Editing a minibinder against a cyanobacterial esterase

The target was an esterase from Cyanobacteriota.

Target sequence: MNYIYLHGFASGTQSRKAQYLTDRFAEIGINLITPDLNLGDFSTITLSKQLTFLQDNYGNQPCYVMGSSLGGLLATLWAIVHPGIERLVLLAPAFRFSECLQQTIGEQEIEEWKTKGTRNFYHYGFGYEIPLLYEFFLDATRHDEKKLERELPILIIHGKSDDVVLPERSREFAQERPYVDLRLVESDHSLSNIHEYIWQETQKFWQLAKQ

Starting binder: SRSDADREEKRRRLEEQLDYAVRHGDYGQLFFIMMEAAVGDVDEEMRRRIREARAAIDARRAAEAEPAQ

A model of the two together, with the target as the first chain:
């Protein structure tokens, strides 16, 4: 069984959340796998390239997967093509990502991104601006997490005060999916005030709370 | 420590990017900064500054959109 954490956009394996979880899993003898979704070339990333990377490296083994924000969307998309994913824990998953990005930045900025081919984005994990290809946006429009039709245990933890990814996106996904356990909590998009709750509930949900 | 110095430098650079986004009304940069802050390594004070920056951009755009009459 592989235990995998998928980080969010412009993050990395050294983030506070990834390190916290890595340390807590290590306390119970579990090696949490934290793939670097920057793929060694942030400028050219797409959700499709990230899915190919995950499938090539982990697609032949059973997995429990946790994902945060855009990593939560990615975990959901990966579950469509990898039946060996047996359980998902999604932290403020960025459902409907391309629609929300377009609504946020507007049609003019999307057209400029397309025309110029790149748009500069600040990469917090690296600490500087990096050009990102328009193909990132275009590829994101080709994915639909609602195509996850197989039933598997899914836990979603989403902050009630999340104004980056509205909790209604998780409520919409959970609609007509009785196998989804949606938990709306007193937090924002960061979920930074509830790291211990996330850890404890993940242990229960992944059935790790044994001697 | 070296790890603390790295986090402080990244925090300082993020503040510069946040100030730039506010000065130019750049929601796209702010959106990705907000996504990064949720999954990145930022503290509670930086999250507060990000929310304030969003409010400042909202206010600026509302003022610019007001009719002349």
């Amino acid at each position: 069984m592989n235990y995998i954490y998928l980080h969010g956009f412009a993050s990395g394996t050294q983030s506070r959340k990834a390190q916290y979880l890595t340390d807590r899993f290590a306390e119970i003898g579990i090696n949490l796998i934290t793939p670097d979704l920057n793929l060694g070339d942030f400028s050219t990333i797409t959700l499709s390239k990230q899915l190919t990377f995950l499938q090539d490296n982990y697609g032949n083994q059973p997995c429990y997967v946790m994902g945060s924000s855009l990593g939560g969307l990615l975990a959901t998309l990966w579950a469509i093509v990898h039946p060996g994913i047996e359980r998902l824990v999604l932290l403020a998953p960025a459902f409907r990502f391309s629609e929300c990005l377009q609504q946020t930045i507007g049609e003019q900025e999307i057209e400029e991104w397309k025309t110029k081919g790149t748009r500069n984005f600040y990469h917090y994990g690296f600490g500087y601006e990096i050009p990102l290809l328009y193909e990132f946006f275009l590829d994101a429009t080709r994915h639909d997490e609602k195509k996850l039709e197989r039933e598997l245990p899914i836990l979603i933890i989403h902050g009630k005060s999340d104004d980056v990814v509205l909790p209604e996106r998780s409520r919409e996904f959970a609609q007509e999916r009785p196998y989804v356990d949606l938990r709306l909590v007193e937090s924002d998009h960061s979920l930074s005030n509830i790291h211990e709750y996330i850890w404890q509930e993940t242990q229960k949900f992944w059935q790790l709370a044994k001697q | 420590s070296r790890s603390d110095a790295d986090r402080e430098e990244k925090r300082r650079r993020l503040e510069e990017q946040l100030d730039y986004a506010v000065r130019h009304g750049d929601y796209g940069q702010l959106f990705f900064i907000m996504m990064e802050a949720a999954v990145g390594d930022v503290d509670e004070e930086m999250r507060r500054r990000i929310r304030e920056a969003r409010a400042a951009i909202d206010a600026r755009r509302a003022a610019e959109a007001e009719p002349a009459q």

Every structure and binding effect described here was computed, and none was measured.

We began with F32Y, E36L, A38T and R47H, and predicted affinity fell below that of the starting design. The binder's F32 had nestled among target F9, F97, L101 and F121, while its E36 lay against A10 and Y124. The variant could not be placed reliably on the target, leaving the cause uncertain.

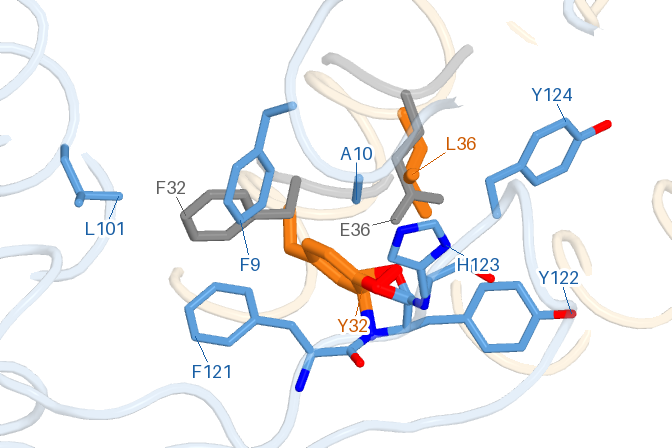
F32Y and E36L near target F9, A10, L101 and Y124, with old side chains gray, new ones orange and target residues blue. Only one of the repeated predictions is pictured each time, with dashes for its possible hydrogen bonds; only those that persist from model to model count as bonds in the text.

Applied to the starting binder, S1H, E36Q, V39N and V42P were predicted to help binding greatly. Q36 hydrogen-bonded to the target backbone at Y122 and Y124, plausibly because an amide can donate hydrogen bonds where a carboxylate cannot. V39 had only grazed the target, whereas N39 bonded to S11 and the backbone of F9. P42 traded target Y124 for S190, and H1 made no lasting contact. All four were carried forward.

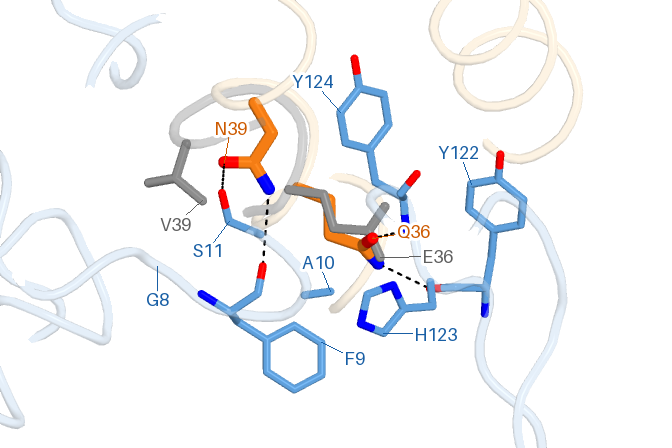
E36Q and V39N near target F9, S11, Y122 and Y124.

Given Q29N and G40V, the model expected improved binding. The shorter N29 lost hydrogen bonds to target E129 and the Y122 backbone, but V40 rested on Y124, which glycine had hardly reached. That added nonpolar contact may have outweighed the loss. We kept both.

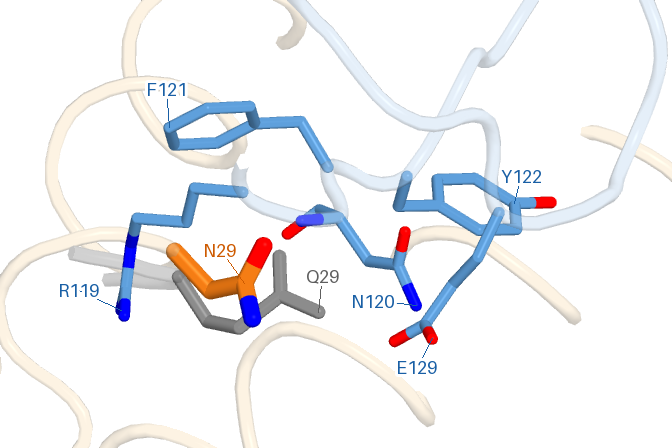
Q29N near target F121, Y122 and E129.

Next came Q17H, M34E, R51Y and R61K, and the predicted hold became much looser. Although H17 gained a hydrogen bond to target E129, K61 lost arginine's bond to Q103, E34 put a charge against nonpolar V164, and Y51 found no partner. The lost bond and the new charge were both plausible costs.

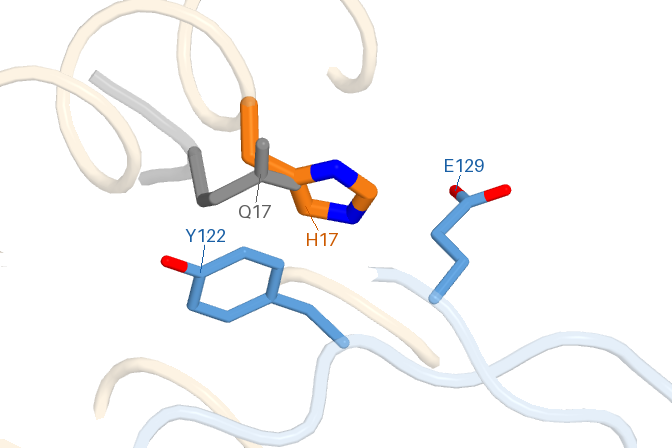
Q17H near target Y122 and E129.

With F31V and Q36V, predicted affinity dropped far below the best design so far. In helix 2, the binder's F31 had covered target F97, C100, L101 and T104; valine reached only the last two. V36 could not make glutamine's bonds to the target backbone, and the binder's N39 also lost its bond to S11.

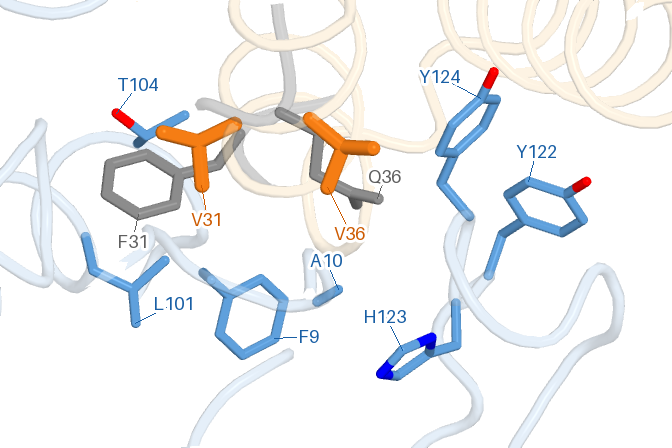
Q36V and F31V near target L101, T104, Y122 and Y124.

M35H and A38E were predicted to benefit binding. H35 kept methionine's contacts with target F97 and V164 but lost L70. A38 had offered only a backbone hydrogen bond, while E38 formed a salt bridge with target K17 and bonded to S68 and the G8 backbone. That polar pocket seemed well suited to a carboxylate. Both edits stayed.

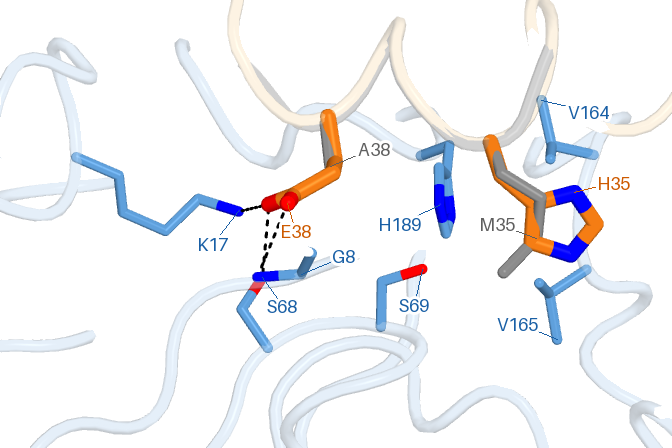
A38E and M35H near target G8, K17, S68 and V164.

With R2L, R7F and E64R, the model expected stronger binding. The binder's R7 had sat against target R16, positive beside positive. F7 removed that pairing and spread across Q14, S15, R16 and Q19, while the binder's D4 gained a salt bridge to R16. Positions 2 and 64, previously idle, now reached target Q14 and Q19, and the Q103 backbone, respectively. This became the best design so far.

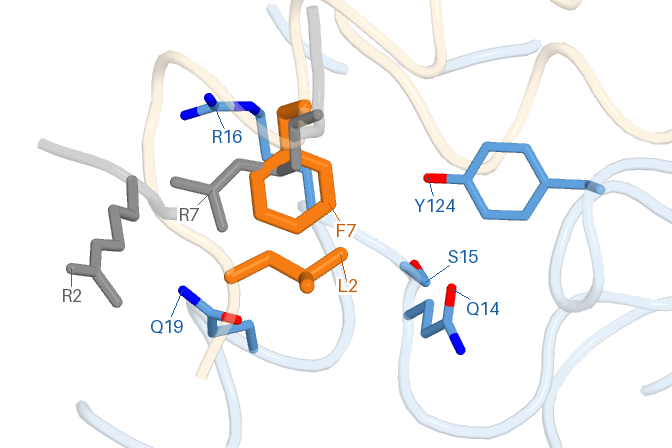
R7F and R2L near target Q14, S15, R16 and Q19.

Then came F32Y, R47A and R51N, and the predicted hold was far looser, with no dependable bound structure. The two arginines had only brushed target D188 and D163. Suspicion therefore fell on Y32, which added a hydroxyl where phenylalanine had been surrounded by nonpolar side chains.

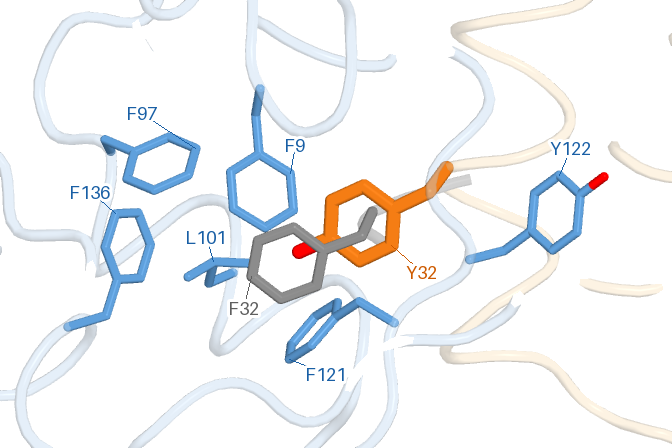
F32Y near target F9, F97, L101, F121 and F136.

After F7A and R47K, predicted affinity was about the same, and we kept neither. A7 touched only target R16, and K47 remained marginal beside D188. So the ring at position 7 appeared dispensable; removing arginine may have mattered more.

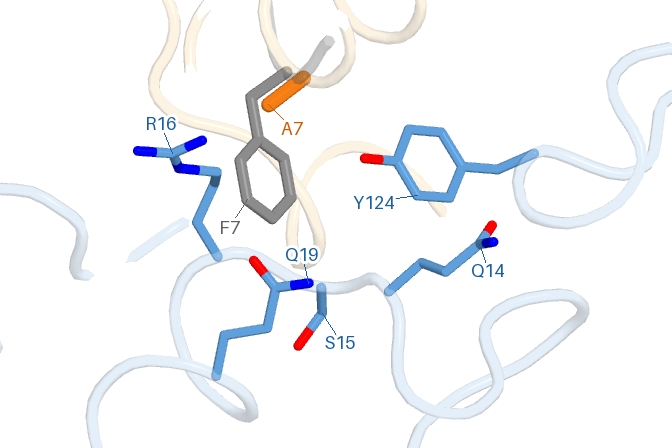
F7A near target Q14, S15, R16 and Q19.

N29Q and F32V were predicted to be roughly neutral for binding and were not adopted. By now the binder's N29 bonded to target E129 and the Y122 backbone, and Q29 did both while adding the N120 backbone. V32 retained target F9 and F121 but lost F97, L101 and F136, at surprisingly little apparent cost.

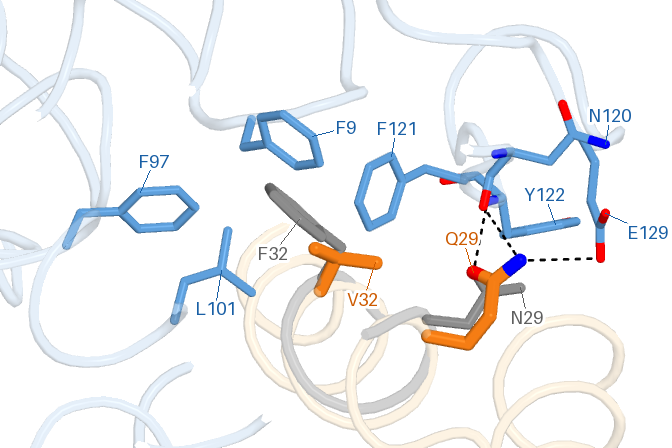
N29Q and F32V near target F9, N120, F121 and E129.

Given R13Q, Q17V and F32V, the model expected essentially unaltered binding, so the best design so far stood. In helix 1, position 13 skimmed target Y122 and position 17 leaned on it, both before and after. V32 again made do with target F9 and F121.

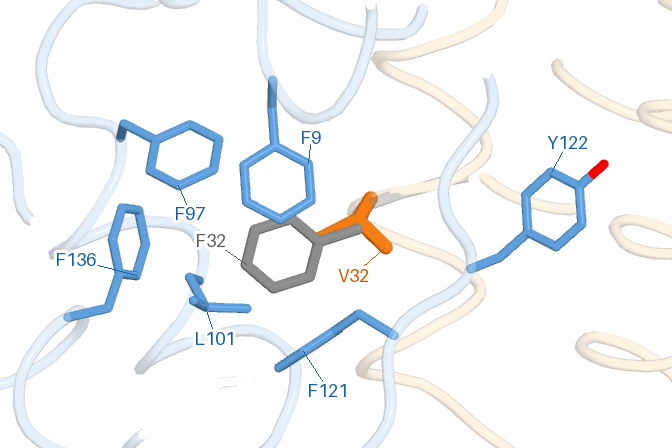
F32V near target F9, F97, L101 and F121.

We tried Y27A and E66L, and the predicted hold was neither tighter nor looser. A27 settled against target I105, which tyrosine had only grazed, while the binder's R60 lost its bonds to the T104 and I105 backbone. Position 66 stayed out of contact. Neither edit was kept.

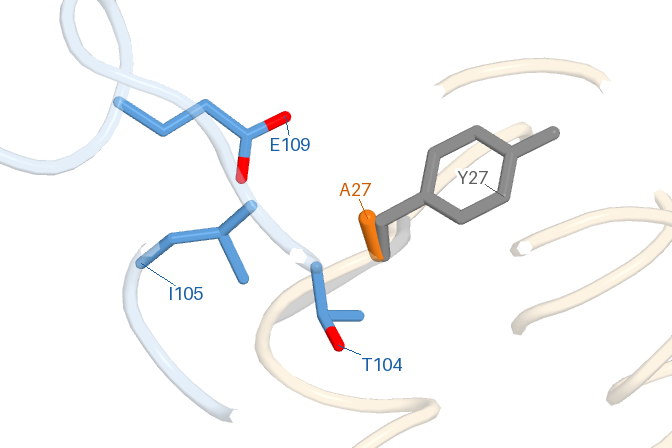
Y27A near target T104, I105 and E109.

With F32V and R49S, predicted affinity held about level, and both were set aside. Binder position 49 had no stable contact either way, making this the cleanest look at V32. Its smaller nonpolar contact with target F9 and F121 apparently sufficed.

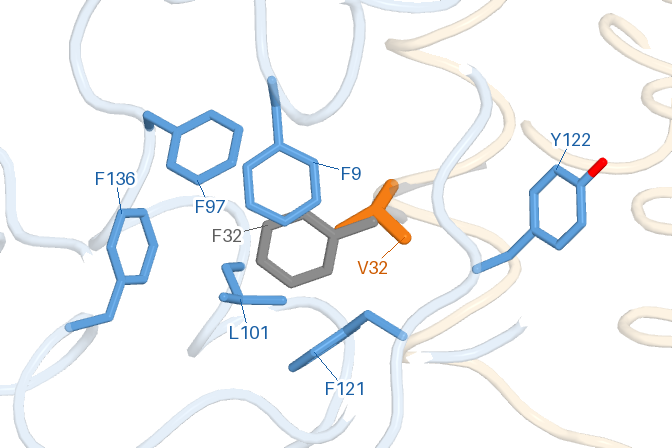
F32V near target F9, F121 and F136.

F31L, I33H, E38L and R54L were predicted to harm binding badly, and no trustworthy pose emerged. Leucine could not reproduce the binder's E38 salt bridge to target K17, or its R54 bonds to the D163 and V164 backbone. The edits also replaced the ring against target F97 and the isoleucine against Y122, so the blame could not be divided.

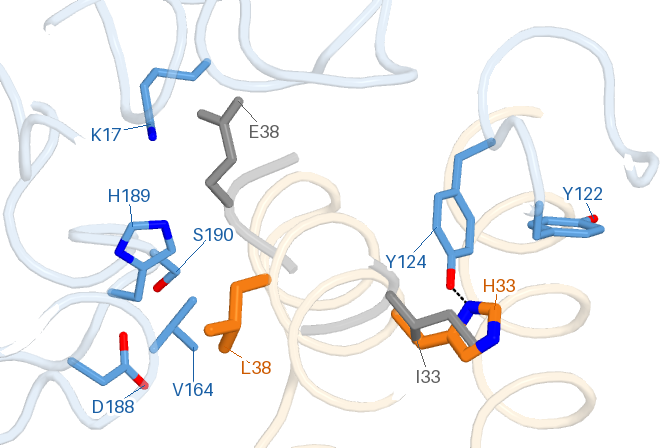
E38L and I33H near target K17, Y122 and H189.

Given L2N and F32Y, the model expected greatly diminished binding, again without a reliable pose. The binder's L2 had rested on target Q14, so its loss might have contributed. But every variant carrying Y32 had fared poorly, while valine was tolerated, suggesting that this pocket disliked the hydroxyl or its extra bulk.

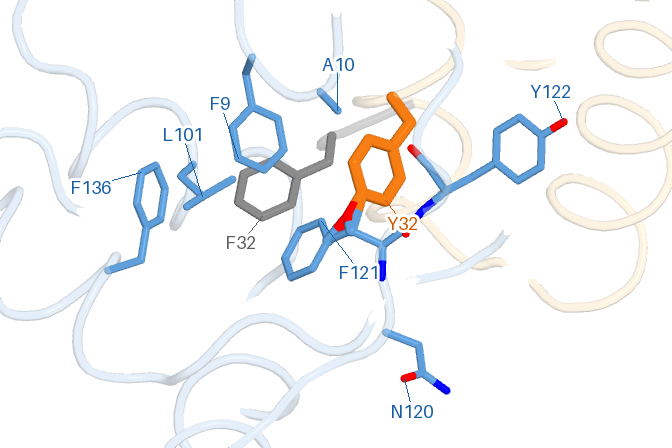
F32Y near target F9, L101, F121 and F136.

We made R13Q, Q17V and R48E, and the predicted hold barely changed, so none was kept. Q13 still skimmed target Y122, V17 still leaned on it, and position 48 remained away from the target. Position 17 did not seem to need a polar side chain.

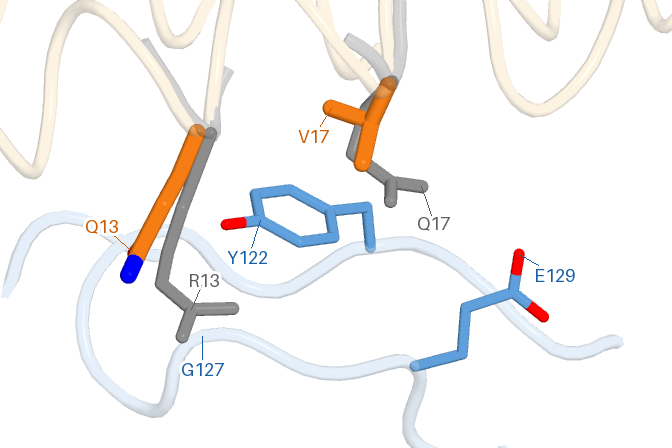
Q17V and R13Q near target Y122, G127 and E129.

The best design overall was the variant that added R2L, R7F and E64R, retaining S1H, Q29N, M35H, E36Q, A38E, V39N, G40V and V42P. It was predicted to bind far better than the start, with a confidently modelled interface.

Final binder: HLSDADFEEKRRRLEEQLDYAVRHGDYGNLFFIMHQAENVDPDEEMRRRIREARAAIDARRAARAEPAQ

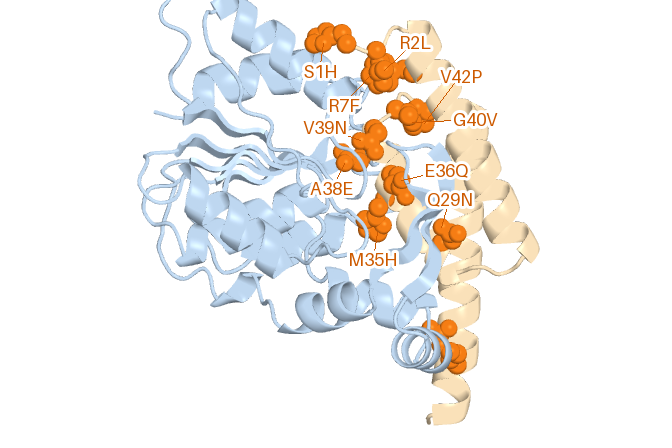
The final complex, with the target pale blue, the binder pale orange and side chains that differ from the start as orange spheres.

So what did this target want? The predictions favored an interface carried by binder helix 2 and the loop after it, although edits always came in groups and individual credit remained an inference. On the nonpolar side, they favored phenylalanine at 31 against target F97 and L101, phenylalanine or valine at 32 against F9 and F121, and valine at 40 against Y124. On the polar side, they favored glutamine at 36 for the target's Y122 and Y124 backbone, glutamate at 38 for K17 and S68, and asparagine at 39 for S11.

Around that core, the predictions favored an uncharged residue at binder position 7 beside target R16, and arginines in helix 3 reaching the backbone near D163 and Q103. Binder positions 13, 27, 48, 49 and 66 looked permissive. They argued most consistently against tyrosine at 32, and more tentatively against shrinking 31, putting a charge at 34, or swapping the hydrogen-bonding side chains at 36 and 38 for nonpolar ones.